The starting design is a 94-residue minibinder, mostly helical, that sits against the SseB protein N-terminal domain-containing protein from Malonomonas rubra. All structures and outcomes here are model predictions, not laboratory measurements.

Target sequence: MATKLDEALALGAKDPKAQPLYYDLFLNSLFFIPVIEEKTAENDETKNDVNEDDGSLPLLVQANGNEYLMLFDTIKRLQDWADDSVKYAALPGHAVTEMSLPNLYWALNYGTEHQKMFEPKEIAWLKEIVRQTKDASEEQEKQEEPNQQDTE

Starting binder: GPNDFDLVIYTREQFLELLLRQLLEYRRRRRAGEMSEEEAAEELRALFPWLVAFMDEAEKREYDEKVEEYNEEELLEYLDELVDRMIERFRRRQ

Co-folded model of the target and the binder:
């Protein structure tokens, strides 16, 4: 039924001040992304090892001249859209955001009453947030002199 | 269901064609001076996770090392060279 992400989306629609809470939850939620299972890596006989990660590409949907990445916050929602045999990858929202190709749209929970379309400008803004968070964490890890620990 | 709009699901070959078009457009804009260094870095960060899947293991290790080692300017120069290599590789697969 409704998930915590659905509730946060609905709250952000009523109150713009709640929208940052939605995006924070989105970035830290797990999503199921349909993939095209790669068999052509097995057909490339240059190596005996089959690396399933090397052959897994996201299923992209073209509609009205736009390319969409399909995202679902539950496996049931993904299977309802596709079928019970669909292959998928599970990724946190920040990883999806980092890896999204330029100019893609996202279709979140498509086919449900809780669907949300993300436009490329919104996704670019999310990428900036993810990058800023990552930079702050890396700067903290690289400090050689933890002055706050010494003074506190 | 999936009948709410006219859906076209991309094949692997169509995904690779999309990657090639993205690389060619990036290179055109880069050479035309239509991108700041920050914009270029952002687009390359989005492109390279997908391109890594088509690198051999030695290339993947080199890429991982350079991403950690290089500052933004050095990394941008390295990635621009990789864009040329990947364009050529994808065209040869066509």
């Amino acid at each position: 039924m409704a998930t915590k992400l659905d509730e946060a989306l609905a709250l952000g629609a009523k109150d713009p001040k709640a929208q940052p809470l939605y995006y924070d939850l989105f970035l830290n939620s797990l999503f199921f992304i349909p993939v095209i299972e790669e068999k052509t890596a097995e057909n490339d006989e240059t190596k005996n090892d089959v690396n399933e990660d090397d052959g897994s590409l996201p299923l992209l949907v073209q509609a009205n001249g736009n390319e969409y990445l399909m995202l679902f916050d539950t496996i049931k929602r993904l299977q309802d859209w596709a079928d019970d045999s669909v292959k998928y990858a599970a990724l946190p929202g920040h990883a999806v955001t980092e890896m999204s190709l330029p100019n893609l749209y996202w279709a979140l929970n498509y086919g449900t009453e809780h669907q949300k379309m993300f436009e490329p400008k919104e996704i670019a803004w999310l990428k900036e947030i993810v990058r800023q968070t990552k930079d702050a964490s890396e700067e903290q890890e690289k400090q050689e002199e933890p002055n706050q620990q010494d003074t506190e | 269901g999936p009948n709410d709009f006219d859906l076209v699901i991309y094949t692997r070959e169509q995904f690779l064609e999309l990657l090639l078009r993205q690389l060619l457009e990036y290179r055109r804009r880069r050479r035309a001076g239509e991108m700041s260094e920050e914009e270029a870095a952002e687009e390359l960060r989005a492109l390279f996770p997908w391109l890594v899947a088509f690198m051999d293991e030695a290339e993947k290790r080199e890429y991982d090392e350079k991403v950690e080692e290089y500052n933004e300017e050095e990394l941008l120069e390295y990635l621009d060279e990789l864009v040329d290599r990947m364009i050529e590789r994808f065209r040869r697969r066509q």

A short binder strand runs alongside a target strand, with backbone hydrogen bonds from binder V8 and Y10 to target Q62 and L60. From the helices, binder F15 and W50 cover a nonpolar patch around target P58 and L101, while binder A46 and L47 rest against target P102. This design is the first reference, and any variant that outranks the reference replaces it.

## Trial 1: L18Y

What happens when L18Y puts tyrosine in the binder's first helix?

Prediction: Computed binding goes up, and L18Y enters the reference. Leucine only grazes target L60 and L101. Tyrosine lies against both, reaches target E67 and L104, and hydrogen-bonds to the backbone of target P102, although binder Q22 loses its hold there. The longer side chain probably fills underused space.

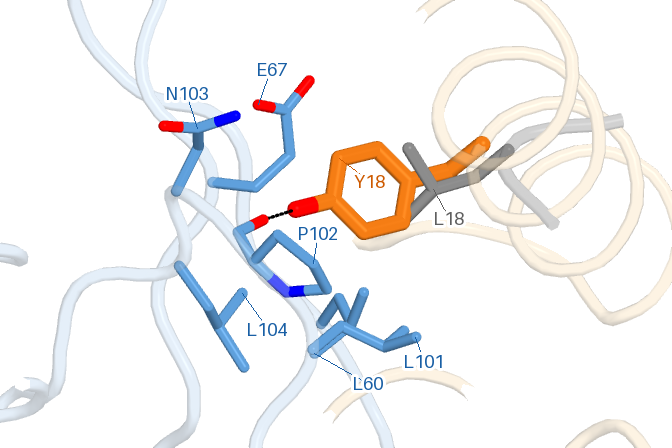
L18Y near target L60, E67, L101 and P102, with the old side chain gray, the new one orange and target residues blue. Dashes in these pictures mark polar contacts in a single prediction; the text goes by what most predictions agree on, which may be fewer bonds.

## Trial 2: F5A/L7E

How does F5A/L7E fare, shrinking a residue in the binder's opening loop and adding charge to its strand?

Prediction: The pair ranks lower and is dropped. Binder F5 has no stable contact, and alanine only brushes the target. Binder L7 covers target V61 and Y110, whereas glutamate makes a backbone bond to target Q62. Binder V8 and Y10 lose their backbone bonds, suggesting disturbed strand pairing.

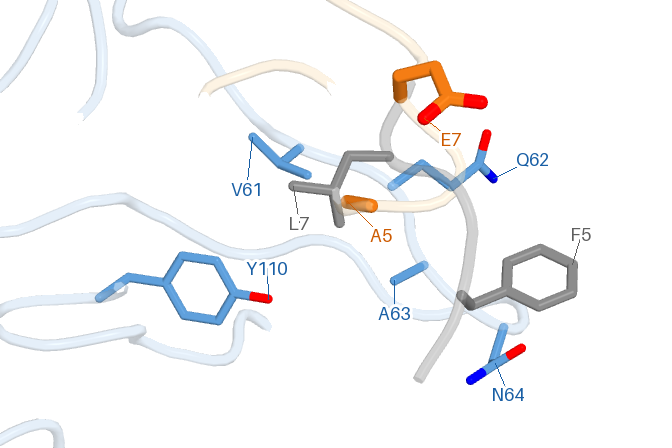
F5A/L7E beside target V61, Q62 and Y110.

## Trial 3: T11I/Q22Y

What follows from T11I/Q22Y, in the loop after the strand and in the first helix?

Prediction: This is a large predicted loss. In the reference, binder T11 lightly touches target I36, and binder Q22 skims target P102 and N103. The variant cannot be placed reliably on the target, so contacts offer no explanation.

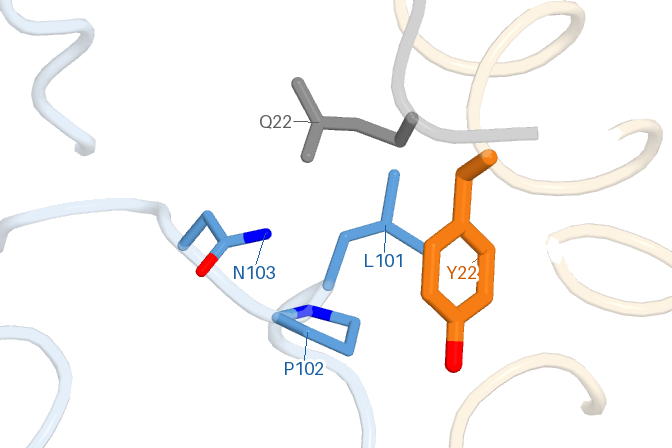
Q22Y near target L101, P102 and N103.

## Trial 4: Y10F/F54W

What if Y10F/F54W removes a hydroxyl just past the strand and enlarges a ring in the second helix?

Prediction: The variant is predicted to bind worse. Binder F10 still touches target L60 and E67, but lacks tyrosine's hydrogen bond to E67 and its backbone bond to L60. Binder W54 newly reaches target L57, while binder Y18 loses its bond to target P102. The missing bonds may outweigh the added packing.

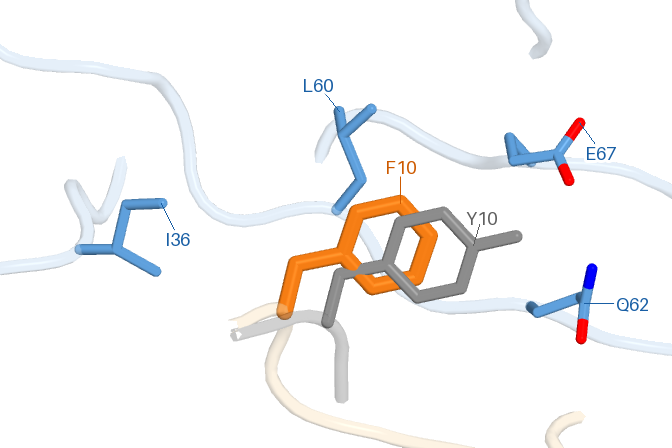
Y10F beside target L60, Q62 and E67.

## Trial 5: N3P/M55E

How does the binder respond to two loop substitutions, N3P/M55E?

Prediction: Computed binding goes down sharply. Binder N3 hydrogen-bonds to target Y110 in the reference, while binder M55 has no lasting contact. Proline lacks asparagine's polar side chain, but with no trustworthy pose for the variant, the cause remains open.

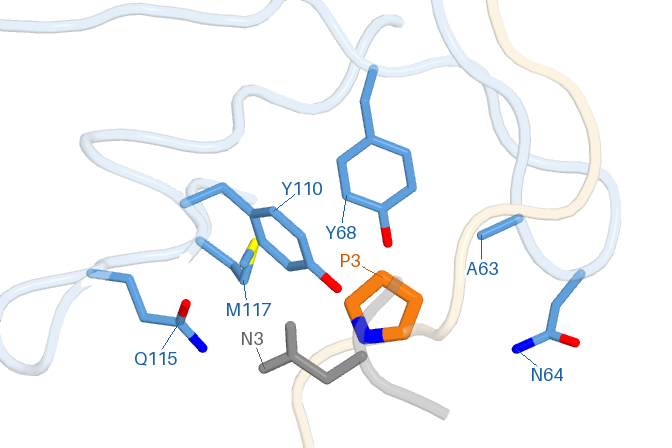
N3P near target A63, Y68 and Y110.

## Trial 6: I9W

What does a bulkier strand residue, I9W, do?

Prediction: It is predicted to be harmful. Isoleucine rests on target L59, and tryptophan extends to target V61, W81 and A82 as well. Meanwhile, a salt bridge between binder R12 and target E38 disappears. That may contribute, and it shows why a substitution must be judged across the whole interface.

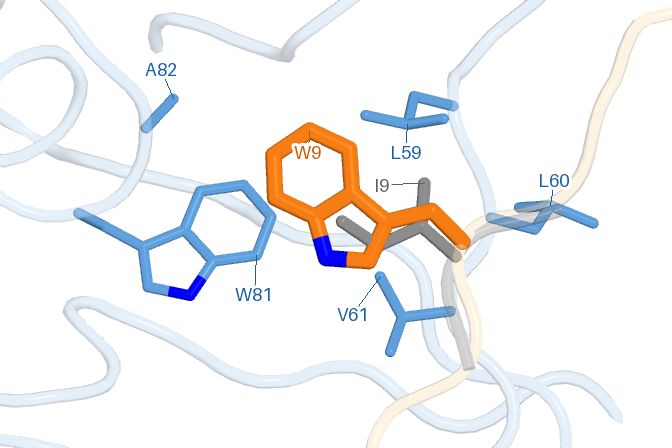
I9W with target L59, V61, W81 and A82.

## Trial 7: W50Y

What does a smaller aromatic residue in the second helix, W50Y, do?

Prediction: The design ranks higher, so W50Y joins L18Y in the reference. Like tryptophan, tyrosine touches target P58 and L101 and hydrogen-bonds to the backbone of target M99. Binder positions 49 and 50 both stop packing against that methionine. Tyrosine may fit more comfortably, though the contacts alone do not explain the gain.

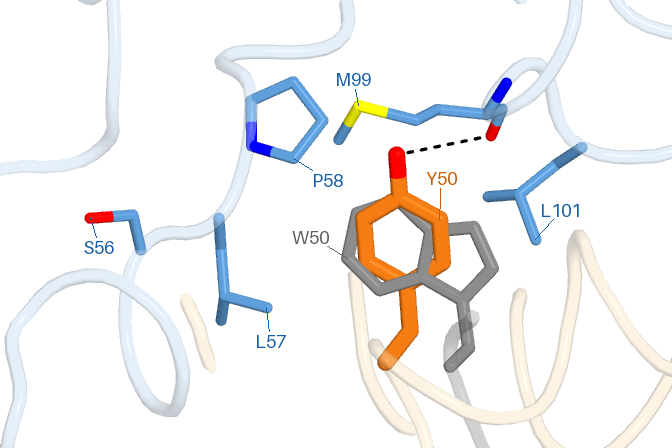
W50Y beside target P58, M99 and L101.

## Trial 8: Y10G/A53R

What happens when Y10G/A53R removes the side chain just past the strand and adds arginine to the second helix?

Prediction: The variant is predicted to bind better and becomes the reference. Where alanine hardly reaches the target, binder R53 forms a salt bridge with target D54, bonds to the backbone of target S56 and lies against target L57. Binder G10 gives up tyrosine's contacts with target L60, Q62 and E67.

The pose also shifts: binder G1 and P2 meet target W81, and binder I9 now pairs with target L60. Arginine plausibly suits this acidic target loop, and glycine may let the strand resettle, but neither is tested alone.

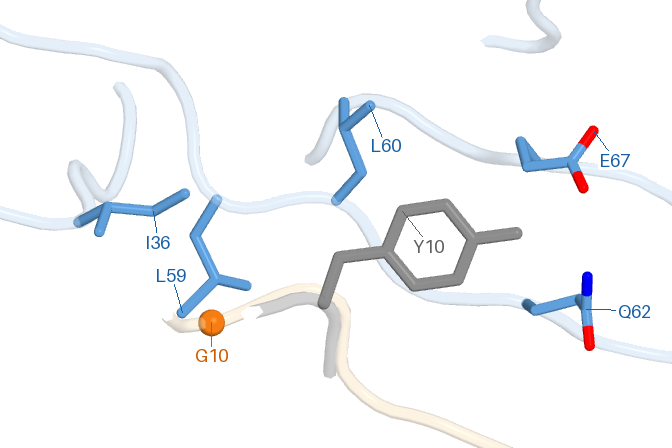
Y10G near target I36, L59, L60 and E67.

## Trial 9: L7K/A46I

Where does L7K/A46I rank, with lysine in the strand and isoleucine in the second helix?

Prediction: It ranks about level, and the reference stays. Lysine keeps leucine's backbone bond and packing with target Q62, which apparently do not require leucine. Binder position 46 trades contact with target P102 for target K127.

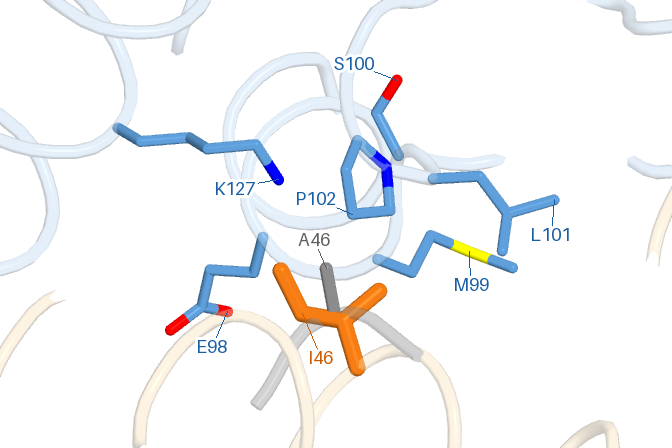
A46I near target P102 and K127.

## Trial 10: L20K/A41K

What comes of L20K/A41K, which adds a lysine to each of the first two helices?

Prediction: The pair is predicted to be harmless, but brings no gain and is not kept. Neither position engages the target before or after, which probably explains the tolerance despite some contact changes elsewhere.

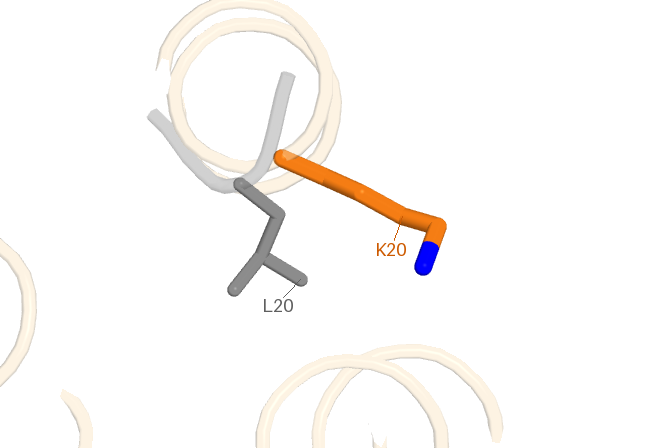
L20K, with no target residue near enough to draw.

## Trial 11: F54L/D56T

How does F54L/D56T fare, at the end of the second helix and in the following loop?

Prediction: Computed binding goes down. Binder F54 leans on target L57 in the current pose, and leucine loses that contact. Binder position 56 makes no steady contact either way. The missing ring is the likelier cause, though the trial does not separate the two.

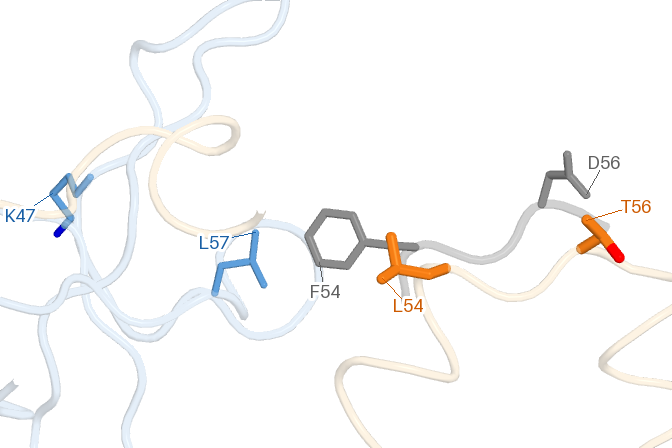
F54L/D56T with target K47 and L57.

## Trial 12: V52S/K60R

What is the effect of V52S/K60R, in the second and third helices?

Prediction: Computed binding is essentially unchanged, and the reference stands. Binder position 52 stays off the interface. Binder K60 grazes target N51, whereas arginine forms a salt bridge with target D54. That aspartate already pairs with binder R53, so another partner may add little.

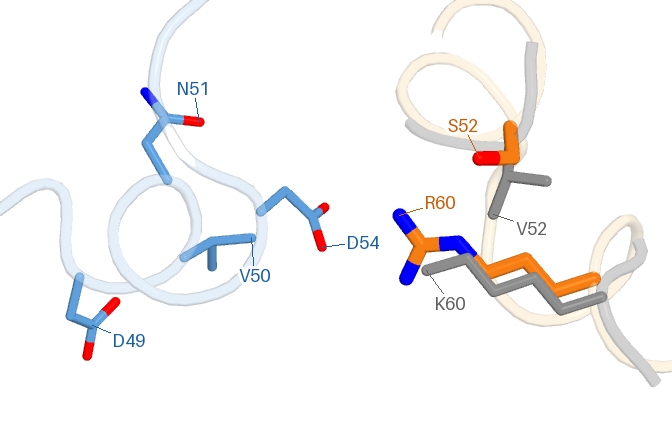
V52S/K60R with target N51 and D54.

## Trial 13: I9P

What if I9P places proline in the strand?

Prediction: The design ranks far lower. Isoleucine packs against target L60 and shares a backbone hydrogen bond with it, while proline scarcely touches it. Proline has no backbone NH to donate, which probably breaks the pairing. Binder G1 and P2 also let go of the target helix at W81 and A82.

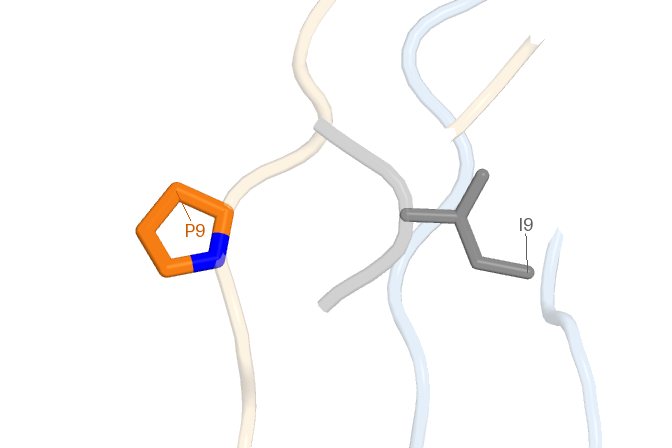
I9P with the old binder overlaid on the new pose and no target residue near enough to draw.

## Trial 14: N3P/F54L

How do the opening loop and second helix respond to N3P/F54L?

Prediction: The variant is predicted to bind much worse. Binder N3 has no stable contact in this reference, while proline meets target A63, Y68, Y110 and M117. However, the binder's tip leaves target W81 and A82, and binder L54 again misses target L57. Both substitutions appear in earlier losing pairs, so either could contribute.

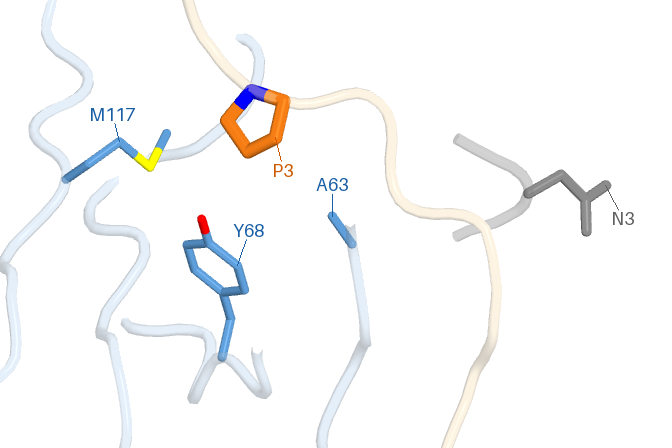
N3P near target A63, Y68 and M117, with the old binder overlaid on the new pose.

## Trial 15: I9V/R53Y

What happens when I9V/R53Y trims a strand residue and puts tyrosine in the second helix?

Prediction: The result is a large predicted loss. Valine preserves isoleucine's backbone bond and packing with target L60. Tyrosine rests on target S56 and L57 but forfeits arginine's salt bridge to target D54 and hydrogen bond to target S56. This points toward the arginine's importance, without ruling out a cost from valine.

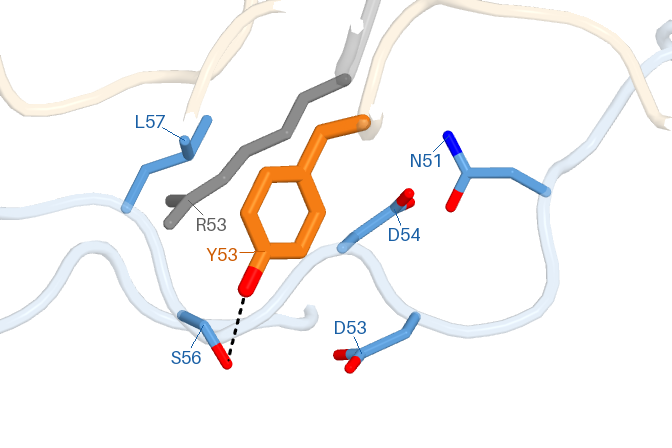
R53Y beside target D54, S56 and L57.

## Trial 16: E57G

What does E57G do at the start of the third helix?

Prediction: It makes little difference to the ranking and is not carried forward. Neither glutamate nor glycine holds on to the target, so this side chain appears dispensable.

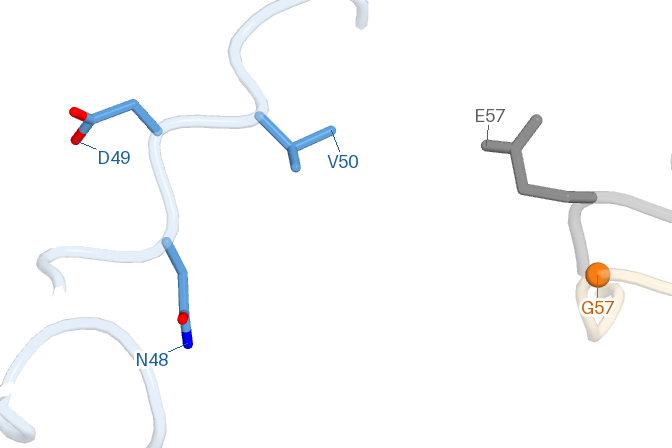
E57G near target N48, D49 and V50.

## Trial 17: R93Y

What does R93Y do in the fourth helix?

Prediction: It is predicted to be harmful and is set aside. Neither residue has a steady target contact, yet binder Y50 and F54 both lose their packing against target L57. The effect may be indirect, and the contacts do not show how it arises.

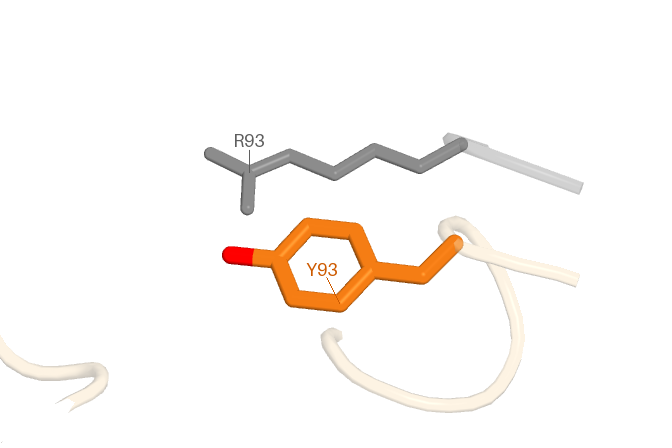
R93Y with the old binder overlaid on the new pose and no target residue near enough to draw.

## The resulting design

The best design is the reference from trial 8, carrying Y10G/L18Y/W50Y/A53R. It is predicted to bind far better than the start, with a confidently modelled interface.

Final binder: GPNDFDLVIGTREQFLEYLLRQLLEYRRRRRAGEMSEEEAAEELRALFPYLVRFMDEAEKREYDEKVEEYNEEELLEYLDELVDRMIERFRRRQ

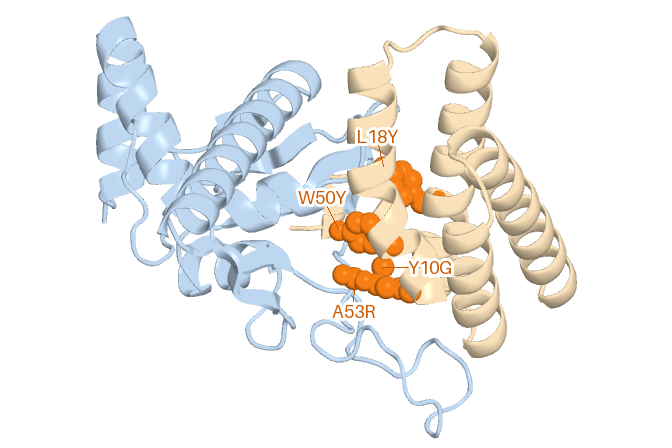
The whole final complex, with the target pale blue, the binder pale orange and side chains that differ from the start as orange spheres.

The predictions favor aromatic side chains over the target's nonpolar patch of L57, P58, L60 and L101. Binder F15, Y18, Y50 and F54 provide them, with Y50 also bonding to the backbone of target M99. Beside that patch, they favor arginine at binder position 53, facing target D54, in combination with glycine at binder position 10.

They also favor a binder strand whose backbone, at positions 6, 7 and 9, pairs with target Q62 and L60, while the binder's tip rests on target W81 and A82. The changes to avoid, on these predictions, are proline at binder position 9 and, less certainly, giving up the charge at 53 or the ring at 54. Extra bulk deserves caution when its new contacts come at the expense of existing ones.